A Nanobody Against a GGDEF Domain-Containing Protein from Dictyoglomus

The target was a GGDEF domain-containing protein from Dictyoglomus, possibly a single domain of it: MVLEKISKIIRENIRKSDIASRWGGEEFLILLPETNLQNATLVAEAFRRKIEEANFGIDEKITVSVGVANIENNESIDSLIQRADKNLYKAKEYGKNKVVF

The starting binder was a 117-residue nanobody: QVQLQESGGGLVQPGGSLRLSCAASGSISSILMMGWYRQAPGKQREPVAISYDDGGTRYAEPVKGRFTISRDNAQNKVYLQMNSLKPEDTAVYYCWLLEDGRFSASWGQGTQVTVSS

Predicted structure:
């Protein structure tokens, strides 16, 4: 199953301190503590590439789009997630298979 | 611990070319990605190019068709060939490297590229 394989790739490539959860039907949320925007963006790119290259046992190419945000001073978690979701929407709108931050 | 040293920056006229080099040294495990960012005066750092461990590449839109990233795995070097340079390419160019399993990239100190008449 494609979603199970994506979940495995995420679990195998995060730190013990990171938190990964399924956020809805085909969406995942990954929290990276102690990680600035530049490093978070590069980590997101690494995940995107690993999924792009993974063998899902089908002829279709499976890709993901990623929105990234880093917490700002006095920002709520809900606001942070909304900013990441806005960037995810841009990634999907602007051609998919990319990281927006 | 990995150390990165950029070289090859300088002053060039519009339409000219430069080739940047970045040498990686130190205790290096499996390299997942290497690449370049740049920072123009008064702006935030922005991505330029990525080289993946399988030989694939990705470029930012403003440099597509003009810049080429390549690497020499035997020497642990990455290069950025910059052709058809424009004044808006003026920036400090930073080499970076992300090891597999790491969540913090290694960064060089930067090399200045200036495109001016």
């Amino acid at each position: 199953m494609v979603l199970e394989k994506i979940s495995k790739i995420i679990r195998e490539n995060i730190r013990k301190s990171d938190i990964a959860s399924r956020w809805g039907g085909e969406e995942f949320l990954i929290l990276l503590p102690e990680t600035n925007l530049q490093n978070a963006t590069l980590v997101a790119e690494a995940f995107r590439r690993k999924i792009e290259e993974a063998n899902f046992g089908i002829d279709e190419k499976i890709t993901v789009s990623v929105g990234v945000a880093n917490i700002e001073n006095n920002e709520s978690i809900d606001s942070l997630i909304q900013r990441a979701d806005k960037n995810l929407y841009k990634a999907k709108e602007y051609g998919k298979n990319k990281v927006v931050f | 611990q990995v150390q990165l040293q950029e070289s090859g920056g300088g002053l060039v006229q519009p339409g000219g070319s430069l080739r940047l080099s970045c040498a990686a040294s130190g205790s290096i495990s499996s390299i997942l990605m290497m690449g370049w960012y740049r920072q123009a005066p008064g702006k935030q750092r922005e991505p330029v190019a990525i080289s993946y461990d399988d030989g694939g590449t990705r470029y930012a839109e403003p440099v597509k068709g003009r810049f080429t990233i390549s690497r020499d795995n035997a020497q642990n070097k990455v290069y950025l060939q910059m052709n058809s340079l424009k004044p808006e390419d003026t920036a400090v160019y930073y080499c970076w490297l992300l090891e597999d399993g790491r969540f913090s990239a290694s960064w060089g100190q930067g090399t200045q590229v200036t495109v001016s008449s």

The site centred on a target helical stretch from Gln38 to Glu53, with hydrophobic Leu42, Val43, Ala46 and Phe47 beside charged Glu45, Arg48, Arg49 and Lys50. The target's Asn13, Ile14, Arg15, Asn97 and Phe101 lay nearby. The nanobody's CDR3 loop covered the hydrophobic part, CDR2 faced the charged part, and CDR1 lay between them. Residues are numbered sequentially along each chain, not by an antibody scheme.

None of these binders was made or assayed, and every structure and binding effect here was computed. Each mutant was built from the running best and compared with it.

The first mutant had proline in place of Arg102, in CDR3, and the predicted call was better binding. The arginine had grazed the target's Val43, whereas proline lay lightly against Asn13, Ile14 and Arg15. The binder's Phe103 gained a backbone-to-backbone hydrogen bond with target Asn13, and its Leu98 gained packing on target Val43. Proline restricts the backbone, so it may have helped by shaping the loop for its neighbours. This mutant became the running best.

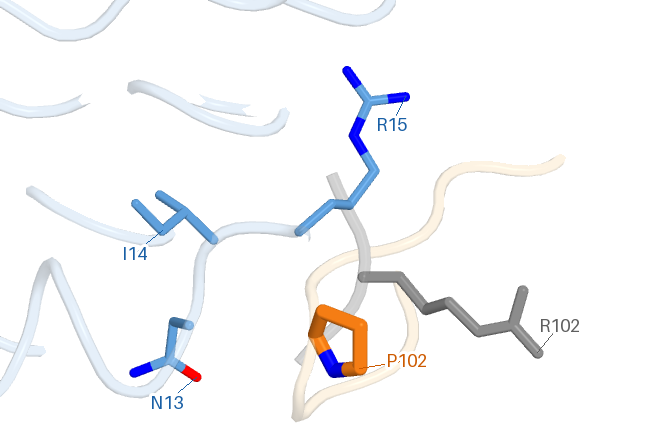
Proline (orange) in place of Arg102 (gray), with target Asn13, Ile14 and Arg15 (blue) and the old binder laid onto the new pose. These views use one predicted model apiece and draw its polar contacts as dashes; the text goes by what most predictions agree on, which may be fewer bonds.

With isoleucine in place of Phe103, in CDR3, the predicted outcome for engagement of the target was a loss. In the running best the ring packed on the target's Asn13, Val43, Ala46, Phe47 and Lys50. Isoleucine kept only the packing on Asn13, without the backbone hydrogen bond, and binder Leu98 lost target Val43 and Ala46. A short, branched side chain probably could not span this patch.

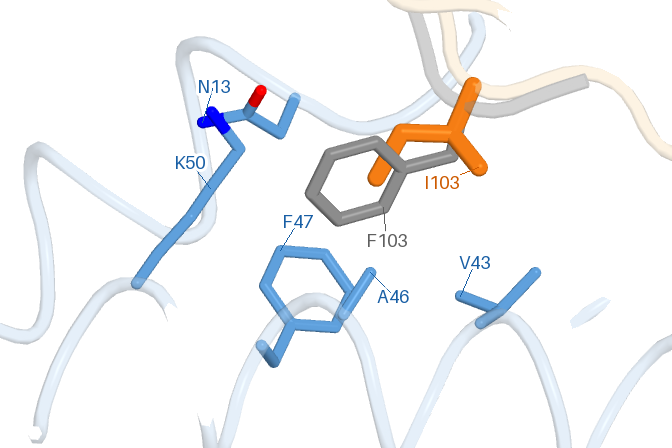
Isoleucine in place of Phe103, with target Asn13, Val43, Ala46, Phe47 and Lys50.

Lysine in place of Tyr52, in CDR2, together with threonine in place of Pro102, was read as a large loss for predicted binding. The tyrosine had hydrogen-bonded to the target's Glu45 and Arg48 and packed on Arg49. The mutant could not be placed reliably on the target, so its contacts were unknown and neither substitution could be singled out.

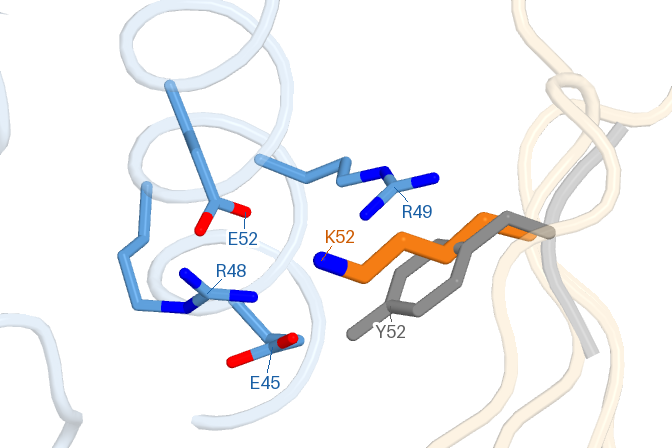
Lysine in place of Tyr52, laid onto the earlier design's pose, with target Glu45, Arg48, Arg49 and Glu52.

After tryptophan in place of Gly56, in CDR2, and asparagine in place of Pro102, modelled binding moved downward. Tryptophan packed on the target's Arg49, which glycine had only brushed, and asparagine made the same light contacts as proline. However, binder Phe103 lost its backbone hydrogen bond, binder Leu32 left target Lys50, and binder Leu98 left target Ala46. The new packing apparently did not repay these losses, which either substitution might have caused.

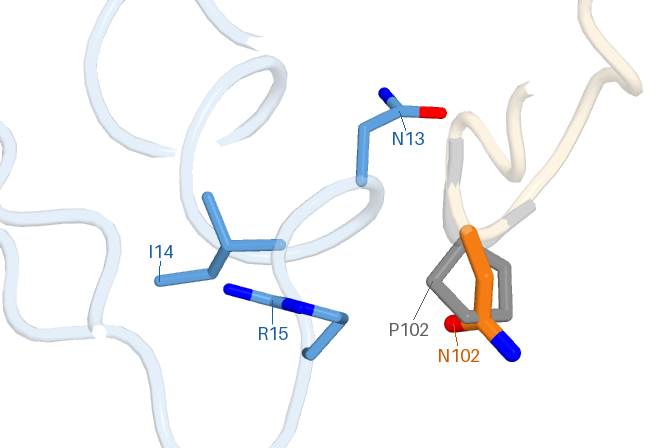
Asparagine in place of Pro102, with target Asn13, Ile14 and Arg15.

For tyrosine in place of Trp96 and leucine in place of Phe103, both in CDR3, the predicted call was worse. Tyrosine still packed on the target's Leu42. Leucine kept most of the phenylalanine's partners but lost target Lys50 and the backbone hydrogen bond. Binder Leu98 again lost target Val43 and Ala46, and binder Arg58 lost a salt bridge with target Glu45. The contacts pointed toward position 103, without isolating it.

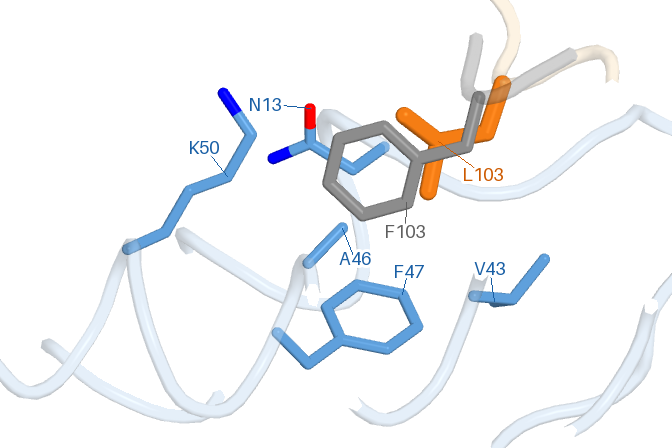
Leucine in place of Phe103, with target Asn13, Val43, Ala46, Phe47 and Lys50.

The computed outcome of phenylalanine in place of Leu98 and asparagine in place of Ala105, both in CDR3, was a large loss. The leucine had rested on the target's Leu42, Val43 and Ala46, while the alanine skimmed Asn39 and Leu42. No dependable binding arrangement emerged. Both replacements were bulkier, so crowding against the helix was a possible cause.

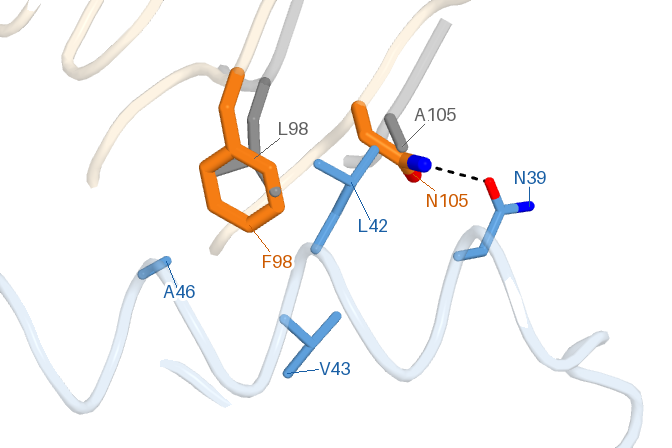
Phenylalanine in place of Leu98 and asparagine in place of Ala105, with target Asn39, Leu42, Val43 and Ala46.

Asparagine in place of Tyr52, with tyrosine in place of Pro102, amounted to a large loss for predicted binding. The mutant's position on the target was uncertain. Asparagine can form hydrogen bonds, but it lacks the reach and flat face that tyrosine offered the target's Glu45, Arg48 and Arg49. The change at binder position 102 may also have contributed.

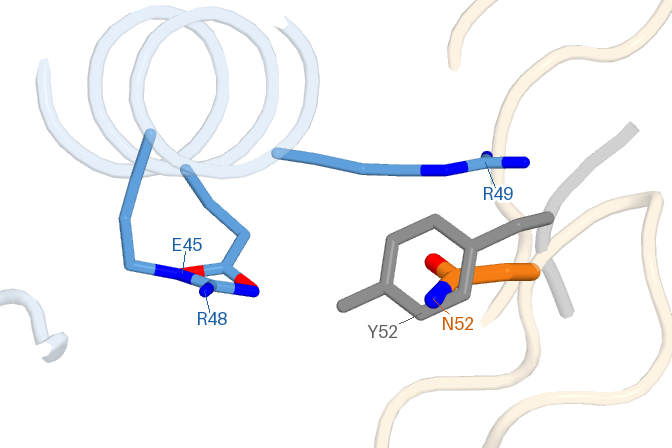
Asparagine in place of Tyr52, with target Glu45, Arg48 and Arg49.

With threonine in place of Phe103, modelled binding fell relative to the running best. Threonine only grazed the target's Asn13 and Val43, the backbone hydrogen bond disappeared, and the binder's Leu32 and Leu98 both lost target Ala46. As with isoleucine, the ring's removal seemed to loosen the packing around it.

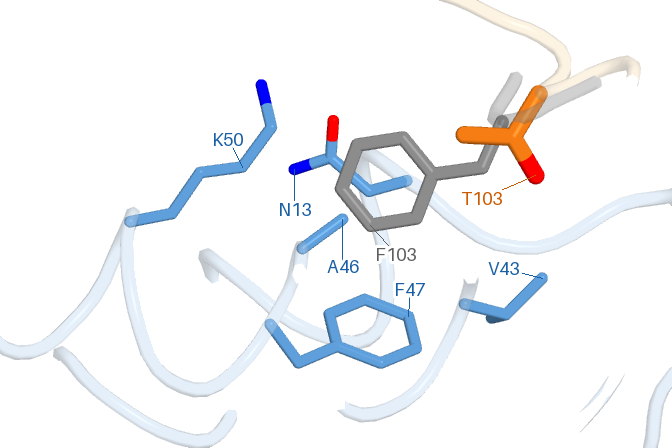
Threonine in place of Phe103, with target Asn13, Val43, Ala46, Phe47 and Lys50.

Serine in place of Arg58, in CDR2, and tyrosine in place of Phe103 drew a predicted call of worse. The arginine had formed a salt bridge with the target's Glu45 and a hydrogen bond to the backbone of Asn97, despite lying near the like-charged Arg48. Serine made no lasting contact. Tyrosine preserved the phenylalanine's interactions except with target Lys50. Elsewhere, binder Tyr52 lost its bond to target Arg48, and binder Leu98 lost target Val43 and Ala46. The cost could have come from the missing arginine, the added hydroxyl or both.

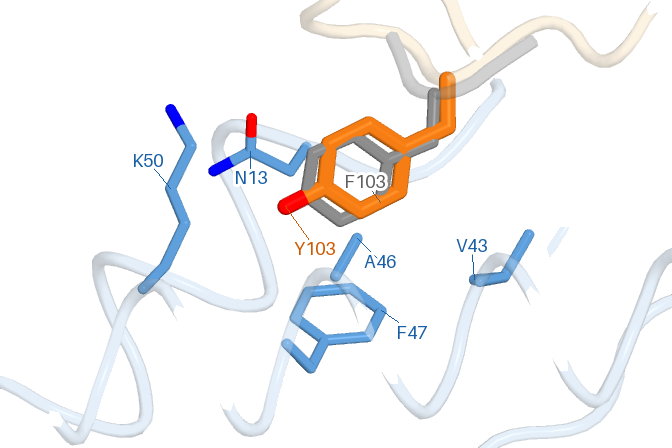
Tyrosine in place of Phe103, with target Asn13, Val43, Ala46, Phe47 and Lys50.

The outcome of lysine in place of Ala105 was a loss in predicted engagement. Where alanine had made only slight contact, lysine packed on the target's Asn39 and Val43, and binder Leu98 lost its own hold on Val43. The long, charged side chain may have displaced a better-suited hydrophobic neighbour.

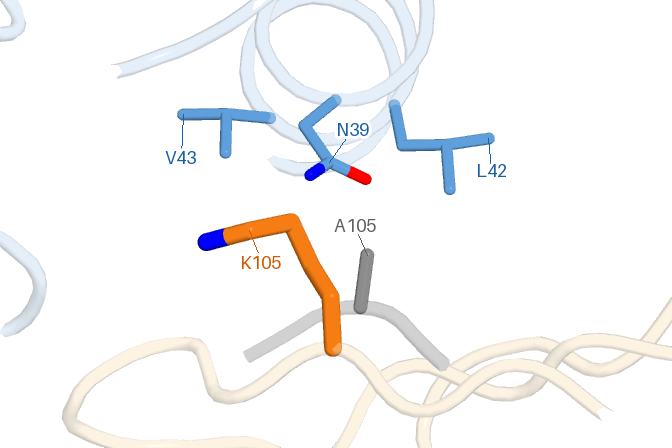
Lysine in place of Ala105, with target Asn39, Leu42 and Val43.

Leucine in place of Tyr52, combined with arginine in place of Leu98, counted as a large loss for modelled binding. No trustworthy complex was obtained. Leucine could not supply the tyrosine's hydrogen bonds, and arginine brought a charge to a position that had faced the target's hydrophobic Leu42, Val43 and Ala46. Either might have been enough.

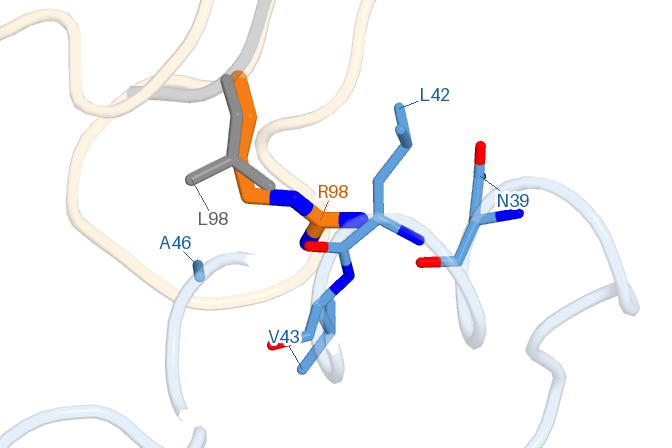
Arginine in place of Leu98, laid onto the earlier design's pose, with target Asn39, Leu42, Val43 and Ala46.

After serine in place of Asp100, in CDR3, predicted binding moved neither up nor down, and the running best stood. The aspartate's salt bridge with the target's Lys50 gave way to a faint contact with Asn13. The bridge evidently added little, perhaps because pairing charges at a surface barely repays the water they give up.

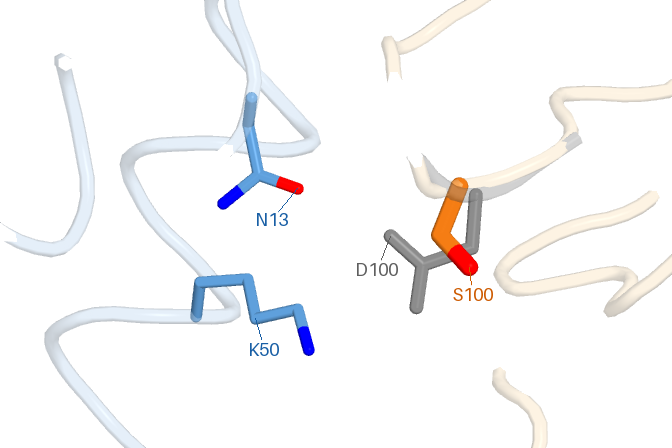
Serine in place of Asp100, with target Asn13 and Lys50.

For valine in place of Leu98 and arginine back in place of Pro102, the predicted call was no real difference. Valine just reached the target's Leu42 and Ala46, and arginine brushed Asn13. Binder Ala105 gained packing on target Leu42, while binder Tyr37 lost it and binder Leu32 left target Lys50. These contacts did not explain the tie, but the proline appeared dispensable in this combination. The running best kept Leu98 and Pro102.

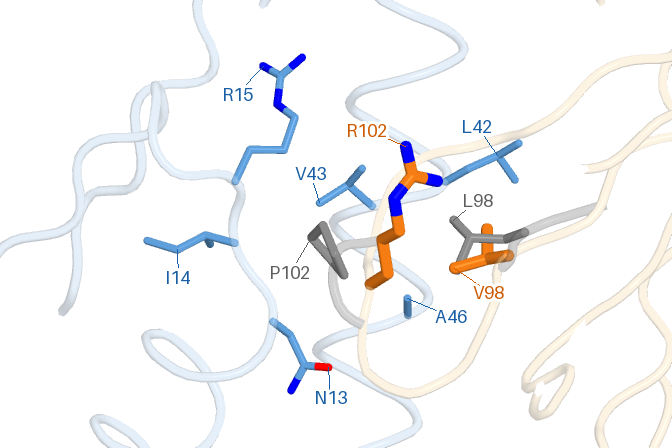
Valine in place of Leu98 and arginine in place of Pro102, with target Asn13, Ile14, Arg15, Leu42, Val43 and Ala46.

The predicted outcome of arginine in place of Tyr52 was a large loss. The mutant had no well-defined placement, and here the substitution at position 52 alone was responsible. Arginine might have paired with the target's Glu45, but it would also have faced Arg48 and Arg49. Since neutral replacements had fared as badly, albeit in double mutants, the missing phenol ring was a more general explanation than repulsion.

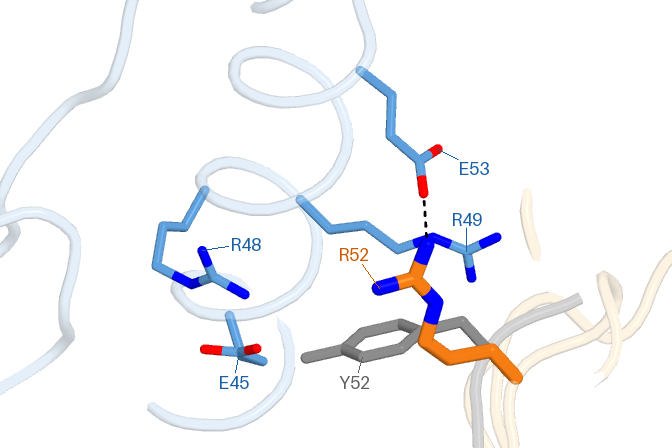
Arginine in place of Tyr52, with target Glu45, Arg48, Arg49 and Glu53.

Threonine in place of Tyr52, with aspartate in place of Leu98, came out as a large loss for computed binding. Again the binder could not be positioned with confidence. Threonine was probably too short to make the tyrosine's bonds, and aspartate would have set a charge against the target's hydrophobic patch. Their shares could not be separated.

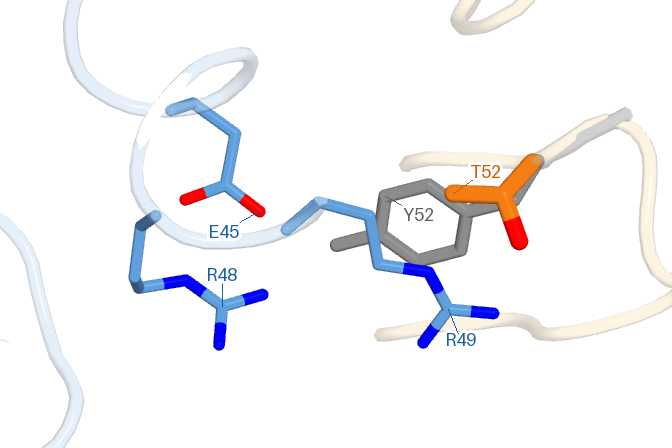
Threonine in place of Tyr52, laid onto the earlier design's pose, with target Glu45, Arg48 and Arg49.

After lysine in place of Asp54, in CDR2, and glutamate in place of Asp100, modelled binding moved upward. Asp54 had formed a salt bridge with the target's Arg49 but sat near the like-charged Glu53. Lysine gave up that bridge and packed on Glu53, while glutamate kept the bridge to target Lys50. The backbone of binder Gly55 gained a hydrogen bond to target Arg49, though binder Arg58 lost its bridge to target Glu45. Relief of repulsion was a plausible reason for the gain, but neither substitution was tried alone. Both entered the running best.

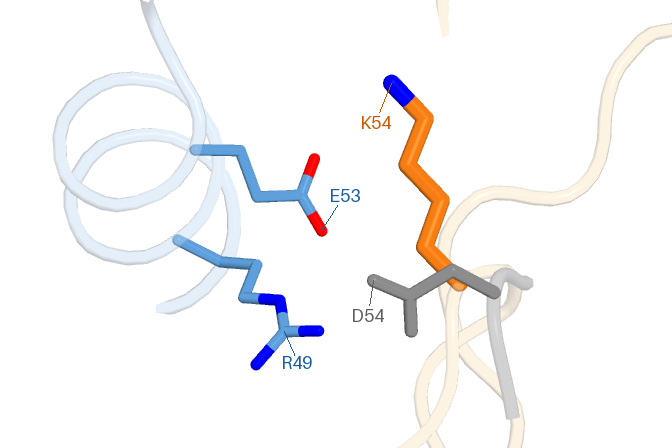
Lysine in place of Asp54, with target Arg49 and Glu53.

For aspartate in place of Leu32, in CDR1, the predicted call was no real difference. Packing on the target's Ala46 and Lys50 was exchanged for a salt bridge with Lys50. Binder Arg58 regained its bridge to target Glu45 but lost its bond to Asn97, binder Ala105 packed on target Asn39, and binder Leu98 left target Ala46. Gains and losses seemed to cancel, and the leucine was retained.

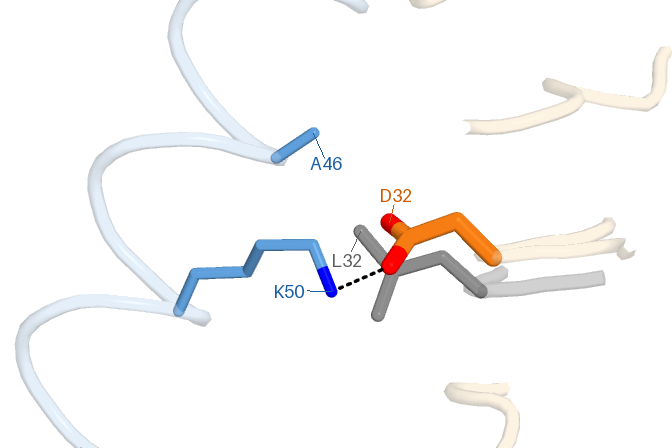
Aspartate in place of Leu32, with target Ala46 and Lys50.

The outcome of phenylalanine in place of Leu32 was an improvement in predicted engagement. The ring kept the target's Ala46 and Lys50 and extended to Arg49 and Glu53, whose side-chain carbons offer a packing surface despite their charged tips. Binder Arg58 also recovered its bridge to target Glu45. Since that had happened with aspartate too, without benefit, the broader packing was the likelier cause. This mutant became the running best.

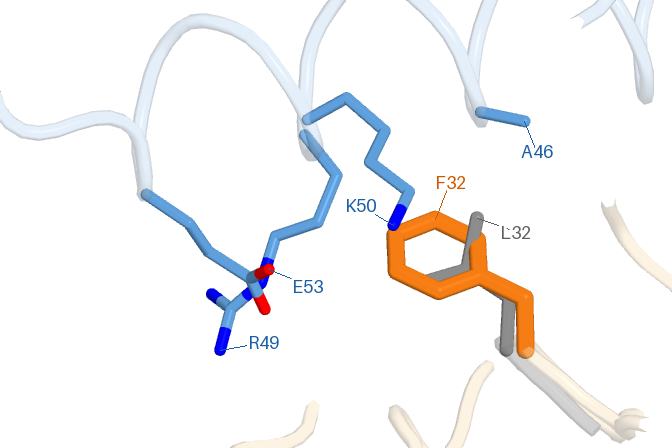
Phenylalanine in place of Leu32, with target Ala46, Arg49, Lys50 and Glu53.

The best design overall carried Phe32, Lys54, Glu100 and Pro102. It was predicted to bind far better than the starting nanobody, with a confidently modelled interface: QVQLQESGGGLVQPGGSLRLSCAASGSISSIFMMGWYRQAPGKQREPVAISYDKGGTRYAEPVKGRFTISRDNAQNKVYLQMNSLKPEDTAVYYCWLLEEGPFSASWGQGTQVTVSS

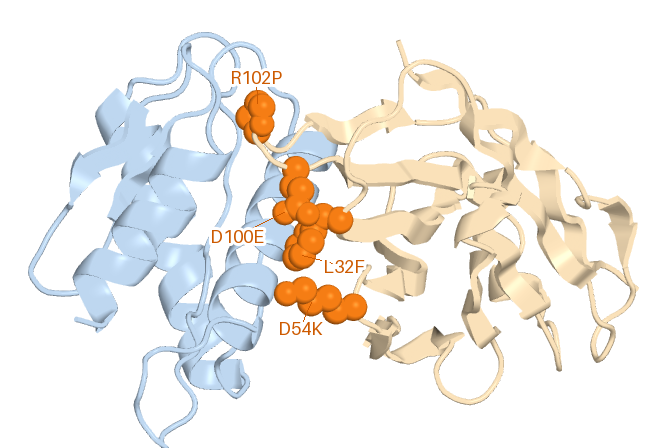
The final complex, with the target in pale blue, the binder in pale orange and the side chains that differ from the start as orange spheres.

The predictions favored an interface carried by aromatic side chains on the binder. Tyr52 offered a hydroxyl to the target's Glu45 and Arg48 and a ring to Arg49. Phe103 covered the target's Val43, Ala46 and Phe47, with its backbone bonded to Asn13, and Phe32 spread along the helix toward target Glu53. Around these, the models favored a modest hydrophobic residue at binder position 98, a small one at 105, and proline at 102, though arginine there tied when paired with Val98. Binder Trp96 and Arg58 were retained, but neither was tested alone.

Salt bridges were less dependable guides. The one from binder position 100 could be removed at no evident predicted cost, and one added at 32 brought no net gain. Lysine at 54, near the target's Glu53, was favored in company with Glu100. The predictions argued against replacing the binder's Tyr52, shrinking its Phe103 or putting lysine at 105 and, less directly, against charge or extra bulk at 98.